Side-chain changes in a nanobody against a ketosteroid isomerase-like protein

The target is a ketosteroid isomerase-like protein from Alphaproteobacteria: MTGKELAEAVFGRVDAMKPEAFAELLTEDGSFTFGNFPAAVGREAAAQAVSDFFAGIDGISHDIQDVWESGDTVIVKLGVTYDRKDGQSITLPCANIWTCRDGKIADYRIYMDVNPVFA

The starting nanobody, numbered sequentially along its chain, is: QVQLVESGGGSVQAGGSLRLSCAASGQTSSIYAMGWFRQAPGKEREGVAALVVMFGYAYYADSVKGRFTVSLDNAKNTVYLQMNSLKPEDTALYYCAAMKEATPSKLEPEGYDYWGQGTQVTVSA

The predicted pose of the binder on its target:
Amino acid sequence: MTGKELAEAVFGRVDAMKPEAFAELLTEDGSFTFGNFPAAVGREAAAQAVSDFFAGIDGISHDIQDVWESGDTVIVKLGVTYDRKDGQSITLPCANIWTCRDGKIADYRIYMDVNPVFA
Amino acid sequence: QVQLVESGGGSVQAGGSLRLSCAASGQTSSIYAMGWFRQAPGKEREGVAALVVMFGYAYYADSVKGRFTVSLDNAKNTVYLQMNSLKPEDTALYYCAAMKEATPSKLEPEGYDYWGQGTQVTVSA
């Protein structure tokens, strides 16, 4: 599975707002880290963190702009559209950096300023 | 470790407002969520409101929705509970709590690792 195919699988599940299906793409011990916050470690914790995020929005859509691969590292440049609880939609720049192991993501990192989503 | 200190409790007539504060210190970067709980005499401790620090998203007990608002001042590591339209049944000892690891239930005390001493809120008829 290429990094682009993996990115399409990840964001297909996230855009469908299915936290457990997203977490299945992580290794069993995989970590999910948003910015400078502590990692959610393991599939269950990652699914819960994603579920908590989804509780604050009405929809999400990822536009994959570029994908780079180097060894086990995948880097994804994104535009992400959020449907806010107030009825507005906002598109924000985002990057993901993943370290993969055995076709799954062992270290999932998100880099963006999410503050406008909940402002 | 994390230390939590509540303030802002007091007495108010029904229909009034109070704002509780919870200052966090220590290893605050390890906090996933902050919660407010309350315990009336002879009753079990119940969840009131919680805020997921990473996203600023809040959960509320049905009994307080629309009346209470939880918020965070990141610069001061302080969580607030704005309590409006207070009722006598809101009378309780209010506790601040911090959760280290994400759990499904944000309003259940079992998920919280650190607790404050509590601040008394009394609402008279």

Every structure and outcome here comes from computational prediction, and none has been measured in an experiment.

What happens with Y32->D, in the binder's CDR1? Predicted binding is much weaker. The tyrosine lies against the target's D52 and hydrogen bonds to it, whereas the variant has no reliable placement on the target. Aspartate is shorter and brings a negative charge toward another negative charge, so it probably gives up a useful contact and adds repulsion. The starting design remains the parent sequence, the one that new changes are made on and compared with.

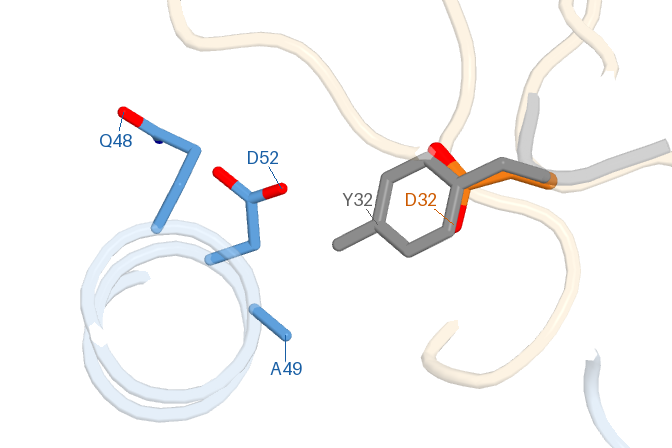
Y32->D beside target Q48, A49 and D52, with the old side chain in gray, the new one in orange and the target's residues in blue. Each close-up shows one of several predicted models, with close polar atoms joined by dashes; the discussion ignores those that don't recur across predictions.

What about F55->I/A102->K/K106->I, spread over CDR2 and CDR3? The result is a large predicted loss. In the parent sequence, binder F55 sits among the target's F34, F53 and F118, A102 rests on target Q48, and K106 forms a salt bridge with target D52. The variant removes an aromatic ring and the salt bridge while putting a long, charged side chain where a small one was. No convincing complex emerges, and any of the three changes could be responsible.

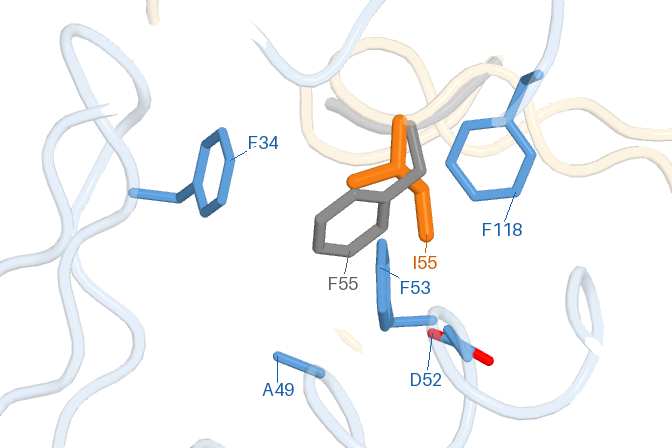
F55->I near target F34, F53 and F118, with the variant laid onto the parent's pose.

How does Y32->R fare? It underperforms in silico, and its position on the target becomes uncertain. Arginine might seem a natural partner for the acidic target D52, but the tyrosine it replaces supplies both a hydrogen bond and a flat surface to pack with. A flexible, positive side chain apparently cannot stand in for that combination.

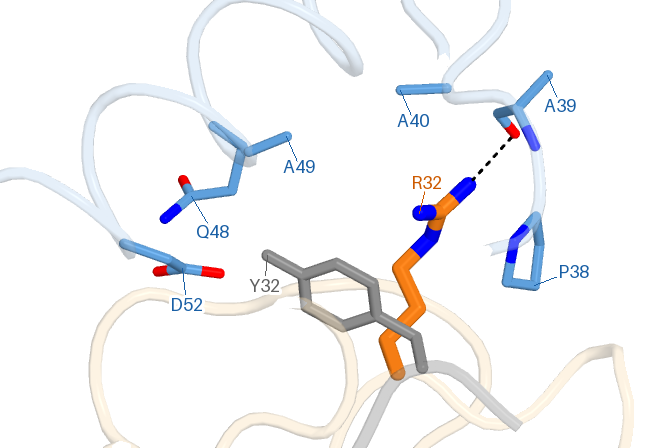
Y32->R near target Q48, A49 and D52.

Do F55->L/Y59->F/T103->S, three conservative changes, make a difference? Together they are expected to hurt. Leucine keeps binder position 55 hydrophobic but offers no ring to the target's phenylalanines. Phenylalanine at 59, also in CDR2, lacks the hydroxyl with which Y59 bonds to target D52, while T103 in CDR3 only grazes target Q48. The first two look the likelier causes, but the variant has no dependable binding geometry and the changes are not tested separately.

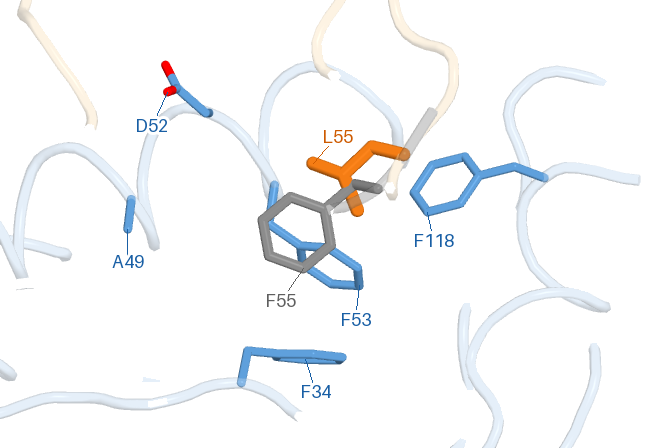
F55->L among target F34, F53 and F118.

Where does M54->G/G56->R/P104->K take the design? Computed binding goes up. In CDR2, M54 lies against target F34 and F37, while the glycine replacing it only brushes F37 and F118. Binder position 56 makes no consistent contact at this stage, as either glycine or arginine, and in CDR3 the new K104 touches target Q48 more lightly than the proline does.

The added contacts appear at unchanged residues. Binder F55 now also reaches target F37 and D52, and A102 reaches target A49, although Y57 loses a hydrogen bond to the backbone of target A55. Removing the methionine may let the neighboring ring settle in more fully, but no single change can take the credit. All three pass into the new parent sequence.

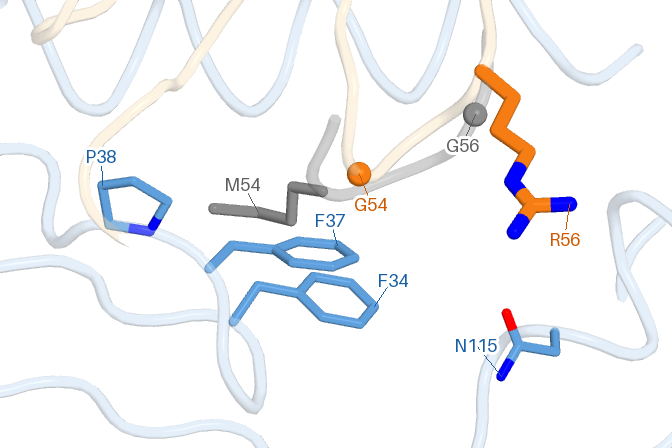
M54->G and G56->R near target F34, F37, P38 and N115.

What follows from G54->D/Y59->A/E101->R? Predicted binding falls sharply, and the nanobody no longer finds a well-defined position. Aspartate places a charge where binder G54 skims the target's hydrophobic F37 and F118. Alanine removes Y59's hydrogen bond to target D52, and arginine reverses the charge of CDR3's E101, which lightly touches target V41. Each is a plausible liability, and their shares cannot be separated.

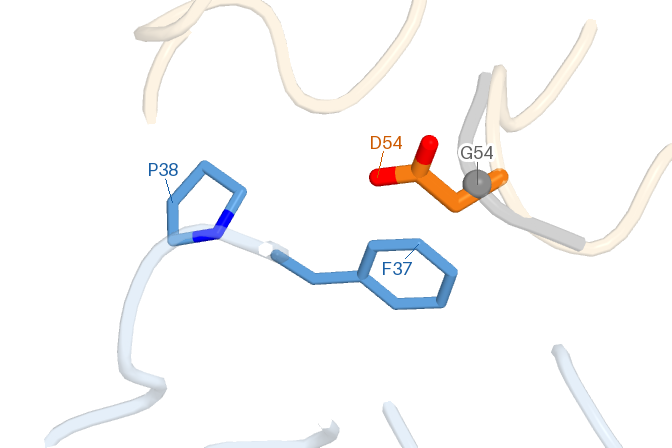
G54->D beside target F37 and P38.

What does K106->Y do on its own? It produces a large predicted loss, with no trustworthy model of the complex. The binder's lysine pairs its positive charge with target D52. Tyrosine can donate a hydrogen bond, as it does to this same aspartate from binder positions 32 and 59, but it cannot form a salt bridge. Position 106 seems to need the charge, the lysine's slender reach, or both.

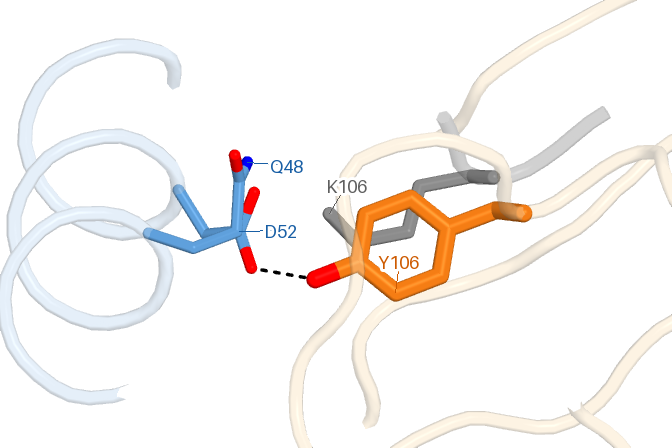
K106->Y near target Q48 and D52.

And E101->D, which shortens a side chain by one carbon? It underperforms badly in silico and leaves the binding arrangement unresolved. Binder E101 makes only a glancing contact with target V41, and the charge is unchanged, so the contacts do not explain a loss this large. The glutamate may help shape CDR3, though that is conjecture.

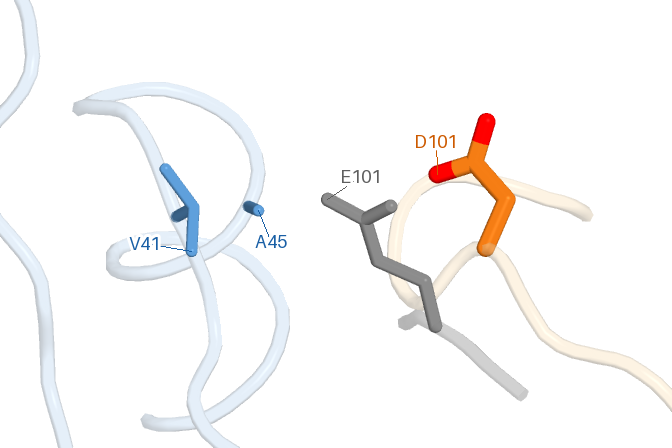
E101->D near target V41 and A45.

How does the design respond to F55->Y? Predicted binding is essentially unchanged. The binder's tyrosine keeps the phenylalanine's contacts with target F34, F37, D52 and F53, dropping only the one with F118. The ring appears to do the work, and the hydroxyl brings no evident benefit. The parent sequence keeps F55.

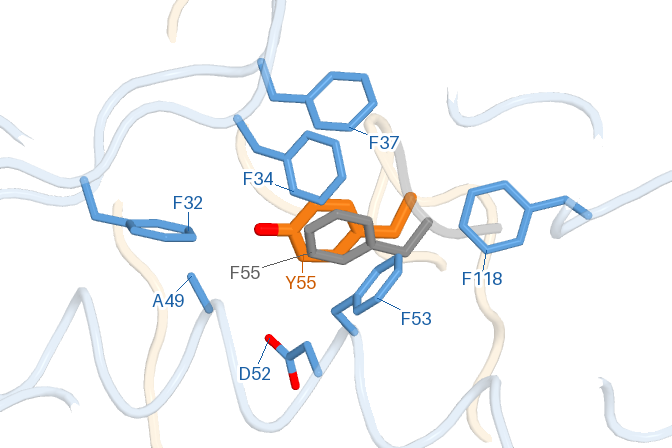
F55->Y among target F34, F37, D52, F53 and F118.

What comes of A102->V/T103->V, side by side in CDR3? The pair gives a predicted gain. Binder A102 rests on target Q48 and A49, and valine keeps both while extending to A40 and A45. Alanines leave a shallow, nonpolar surface that a slightly larger hydrophobic side chain can cover well. V103 only skims target Q48, as the threonine does, and binder K104 now lies more firmly against that glutamine. The contacts point toward position 102, though neither change is tested alone, and both are carried forward.

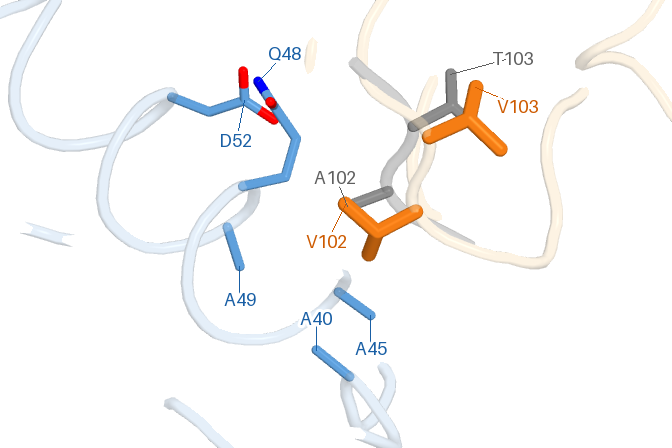
A102->V and T103->V beside target A40, A45, Q48 and A49.

What is the effect of R56->Y in CDR2? Computed binding goes down. In the current parent sequence, binder R56 has come to hydrogen bond with target N115. Tyrosine makes only slight contact with that asparagine, and binder V102 also loses its contact with target A40. Arginine's long reach and several hydrogen-bond donors probably suit N115 better than a rigid ring does.

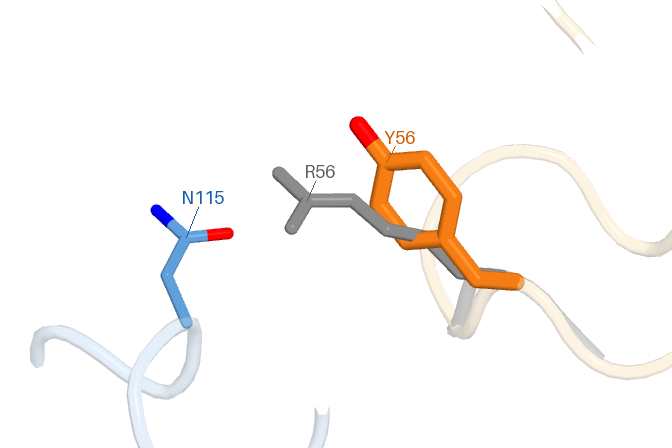
R56->Y beside target N115.

How do Y32->D/F55->Y/Y59->H behave together? Predicted binding is far weaker, with no settled placement on the target. The changes at binder positions 32 and 59 replace both tyrosines that hydrogen bond to target D52, while position 55 keeps a ring for the target's phenylalanines. On earlier parents, F55->Y alone is neutral and Y32->D alone is very costly, so the aspartate could well account for the result. The histidine's part remains unknown.

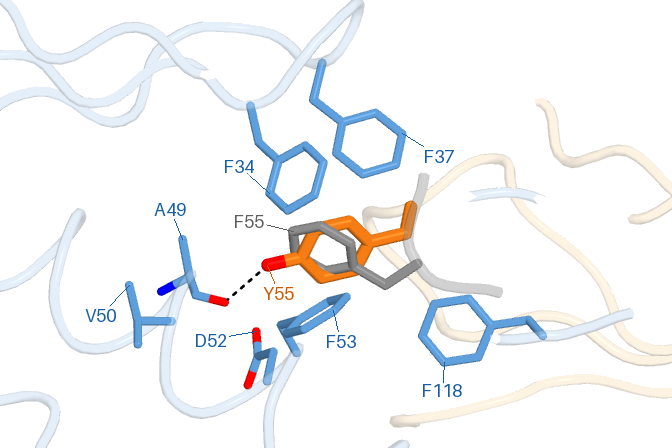
F55->Y near target F34, F37, F53 and F118.

What about Y32->K/F55->H? These changes are expected to hurt considerably, and no reliable complex is predicted. Lysine replaces the tyrosine that packs against and bonds to target D52, recalling the earlier arginine. Histidine puts a smaller, more polar ring where binder F55 meets target F34, F37 and F53. Both may contribute, but the variant cannot tell us how much.

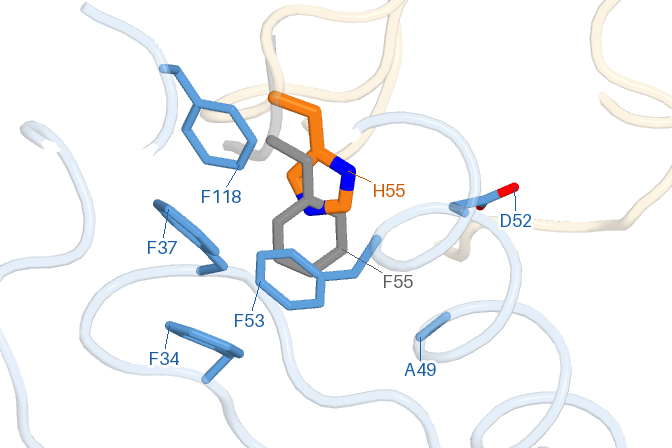
F55->H near target F34, F37 and F53, with the variant laid onto the parent's pose.

Does G111->N, farther along CDR3, matter? It outperforms the parent sequence in silico and is kept. Neither the glycine nor the asparagine holds a steady contact with the target, so the interface offers no explanation. Asparagine allows the backbone less freedom than glycine and might steady the loop, but that is only a possibility.

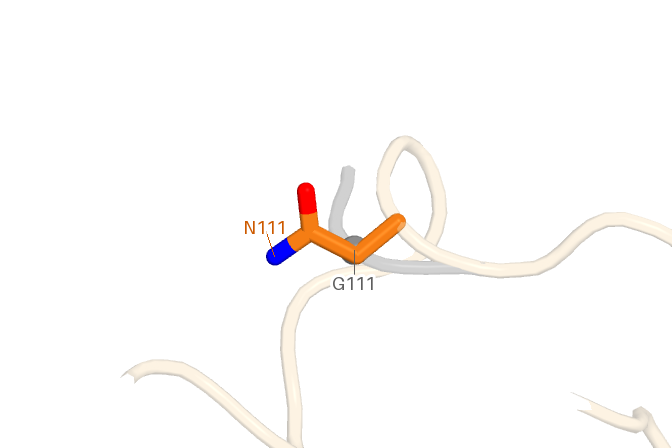
G111->N, with no target residue close enough to be drawn.

What happens with R56->Q? There is a large predicted loss. The binder's hydrogen bond to target N115 disappears, and glutamine makes no lasting contact in its place. It can form hydrogen bonds, but it is shorter than arginine and uncharged. Taken with the tyrosine result, this suggests that a polar group is not enough here, and that arginine's reach or charge matters.

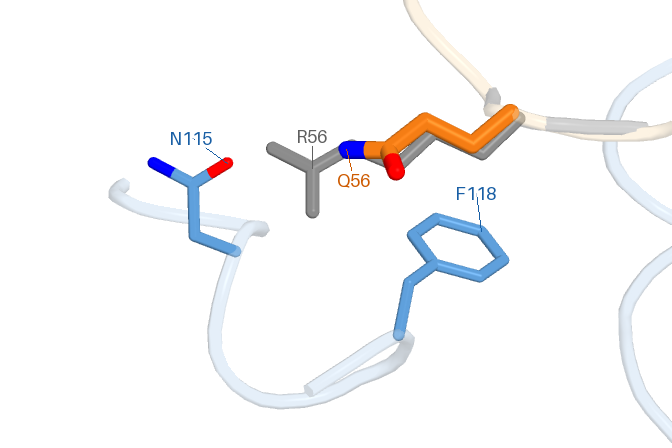
R56->Q near target N115 and F118.

How does Y32->Q compare with the parent sequence? Computed binding drops steeply, and the nanobody's placement becomes unreliable. Binder Y32 still hydrogen bonds to target D52 in the parent, and glutamine could in principle donate such a bond. Yet acidic, basic and now neutral replacements have all lost ground. The likely requirement is tyrosine's shape, a rigid ring that holds a hydroxyl at the proper distance.

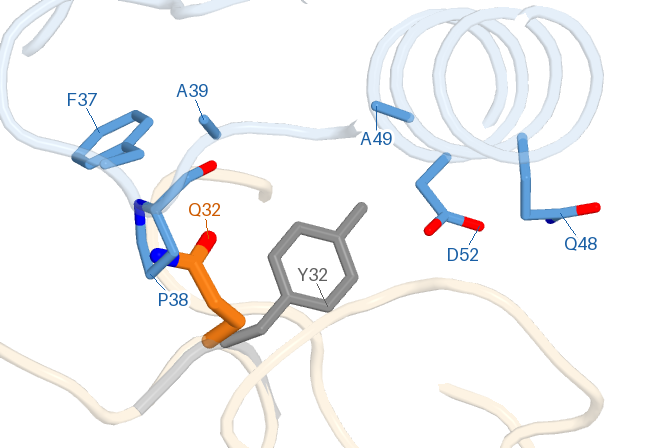
Y32->Q near target Q48, A49 and D52, with the variant laid onto the parent's pose.

What does S105->R bring to CDR3? Predicted binding is stronger, and the change joins the parent sequence. Binder position 105 has no persistent target contact before or after, so the contacts leave the gain unexplained. Extra positive charge could favor the approach to an acidic partner, but no new salt bridge is seen.

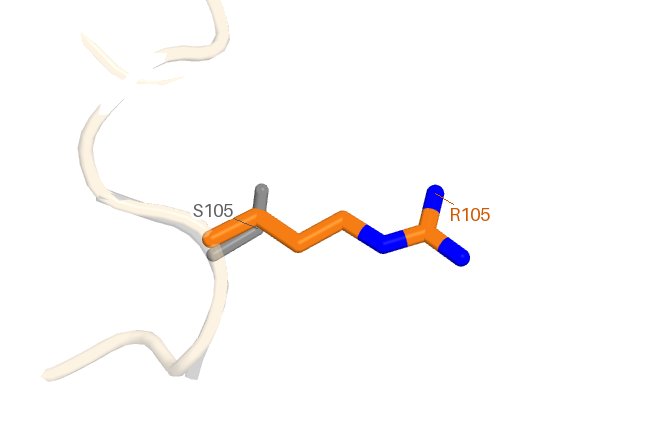
S105->R, with no target residue close enough to be drawn.

And how does Y57->V fare in CDR2? It is expected to help, and it is kept. The binder's tyrosine lies across target A55 and G56, whereas valine touches only A55. Binder Y59 also stops packing against target D52, while retaining its hydrogen bond. Since the contacts shrink, they do not readily account for the gain. A compact side chain may simply fit more easily against this part of the target's helix.

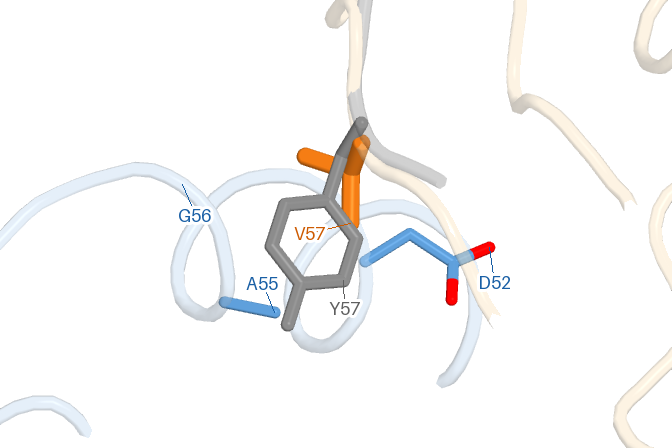
Y57->V near target D52, A55 and G56.

This variant is the best design overall. It carries M54->G/G56->R/Y57->V/A102->V/T103->V/P104->K/S105->R/G111->N, its modelled interface is confident, and its predicted binding is much stronger than that of the starting nanobody.

Its sequence is: QVQLVESGGGSVQAGGSLRLSCAASGQTSSIYAMGWFRQAPGKEREGVAALVVGFRVAYYADSVKGRFTVSLDNAKNTVYLQMNSLKPEDTALYYCAAMKEVVKRKLEPENYDYWGQGTQVTVSA

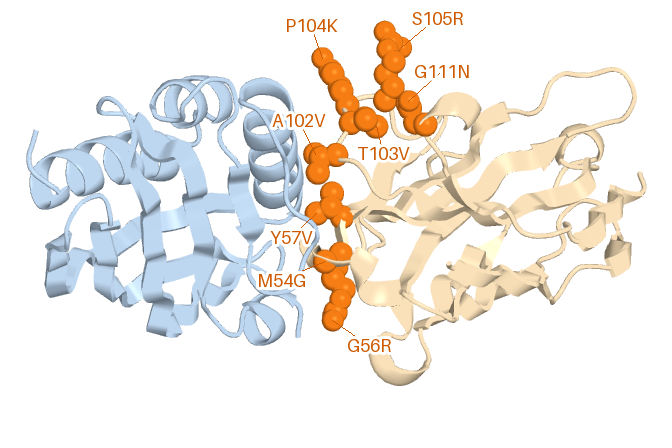
The whole final complex, with the target in pale blue, the binder in pale orange and the side chains that differ from the start as orange spheres.

So what does this target want from a binder? Above all, the predictions favor surrounding its D52 with hydrogen bonds from binder Y32 and Y59, a salt bridge from K106 and packing from V52. The evidence is firmest for Y32 and K106, since Y59 is only ever changed alongside other residues. They also favor phenylalanine at binder position 55, with tyrosine tolerated, against target F34, F37 and F53, and arginine at 56 to bond with target N115 and lie against F118.

Along the target's helix, compact hydrophobic side chains are favored: binder V102 covers target A45, Q48, A49 and the nearby loop residue A40, while V57 meets target A55. Binder K104 adds packing on target Q48. R105 and N111 are favored too, for reasons the contacts do not reveal.

The predictions argue against replacing binder Y32, even with a positive residue, against giving up K106 or R56, and against shortening E101, however slight its contact looks. Aliphatic side chains or histidine at 55 and aspartate at 54 also warrant caution, although they appear only in variants with several changes.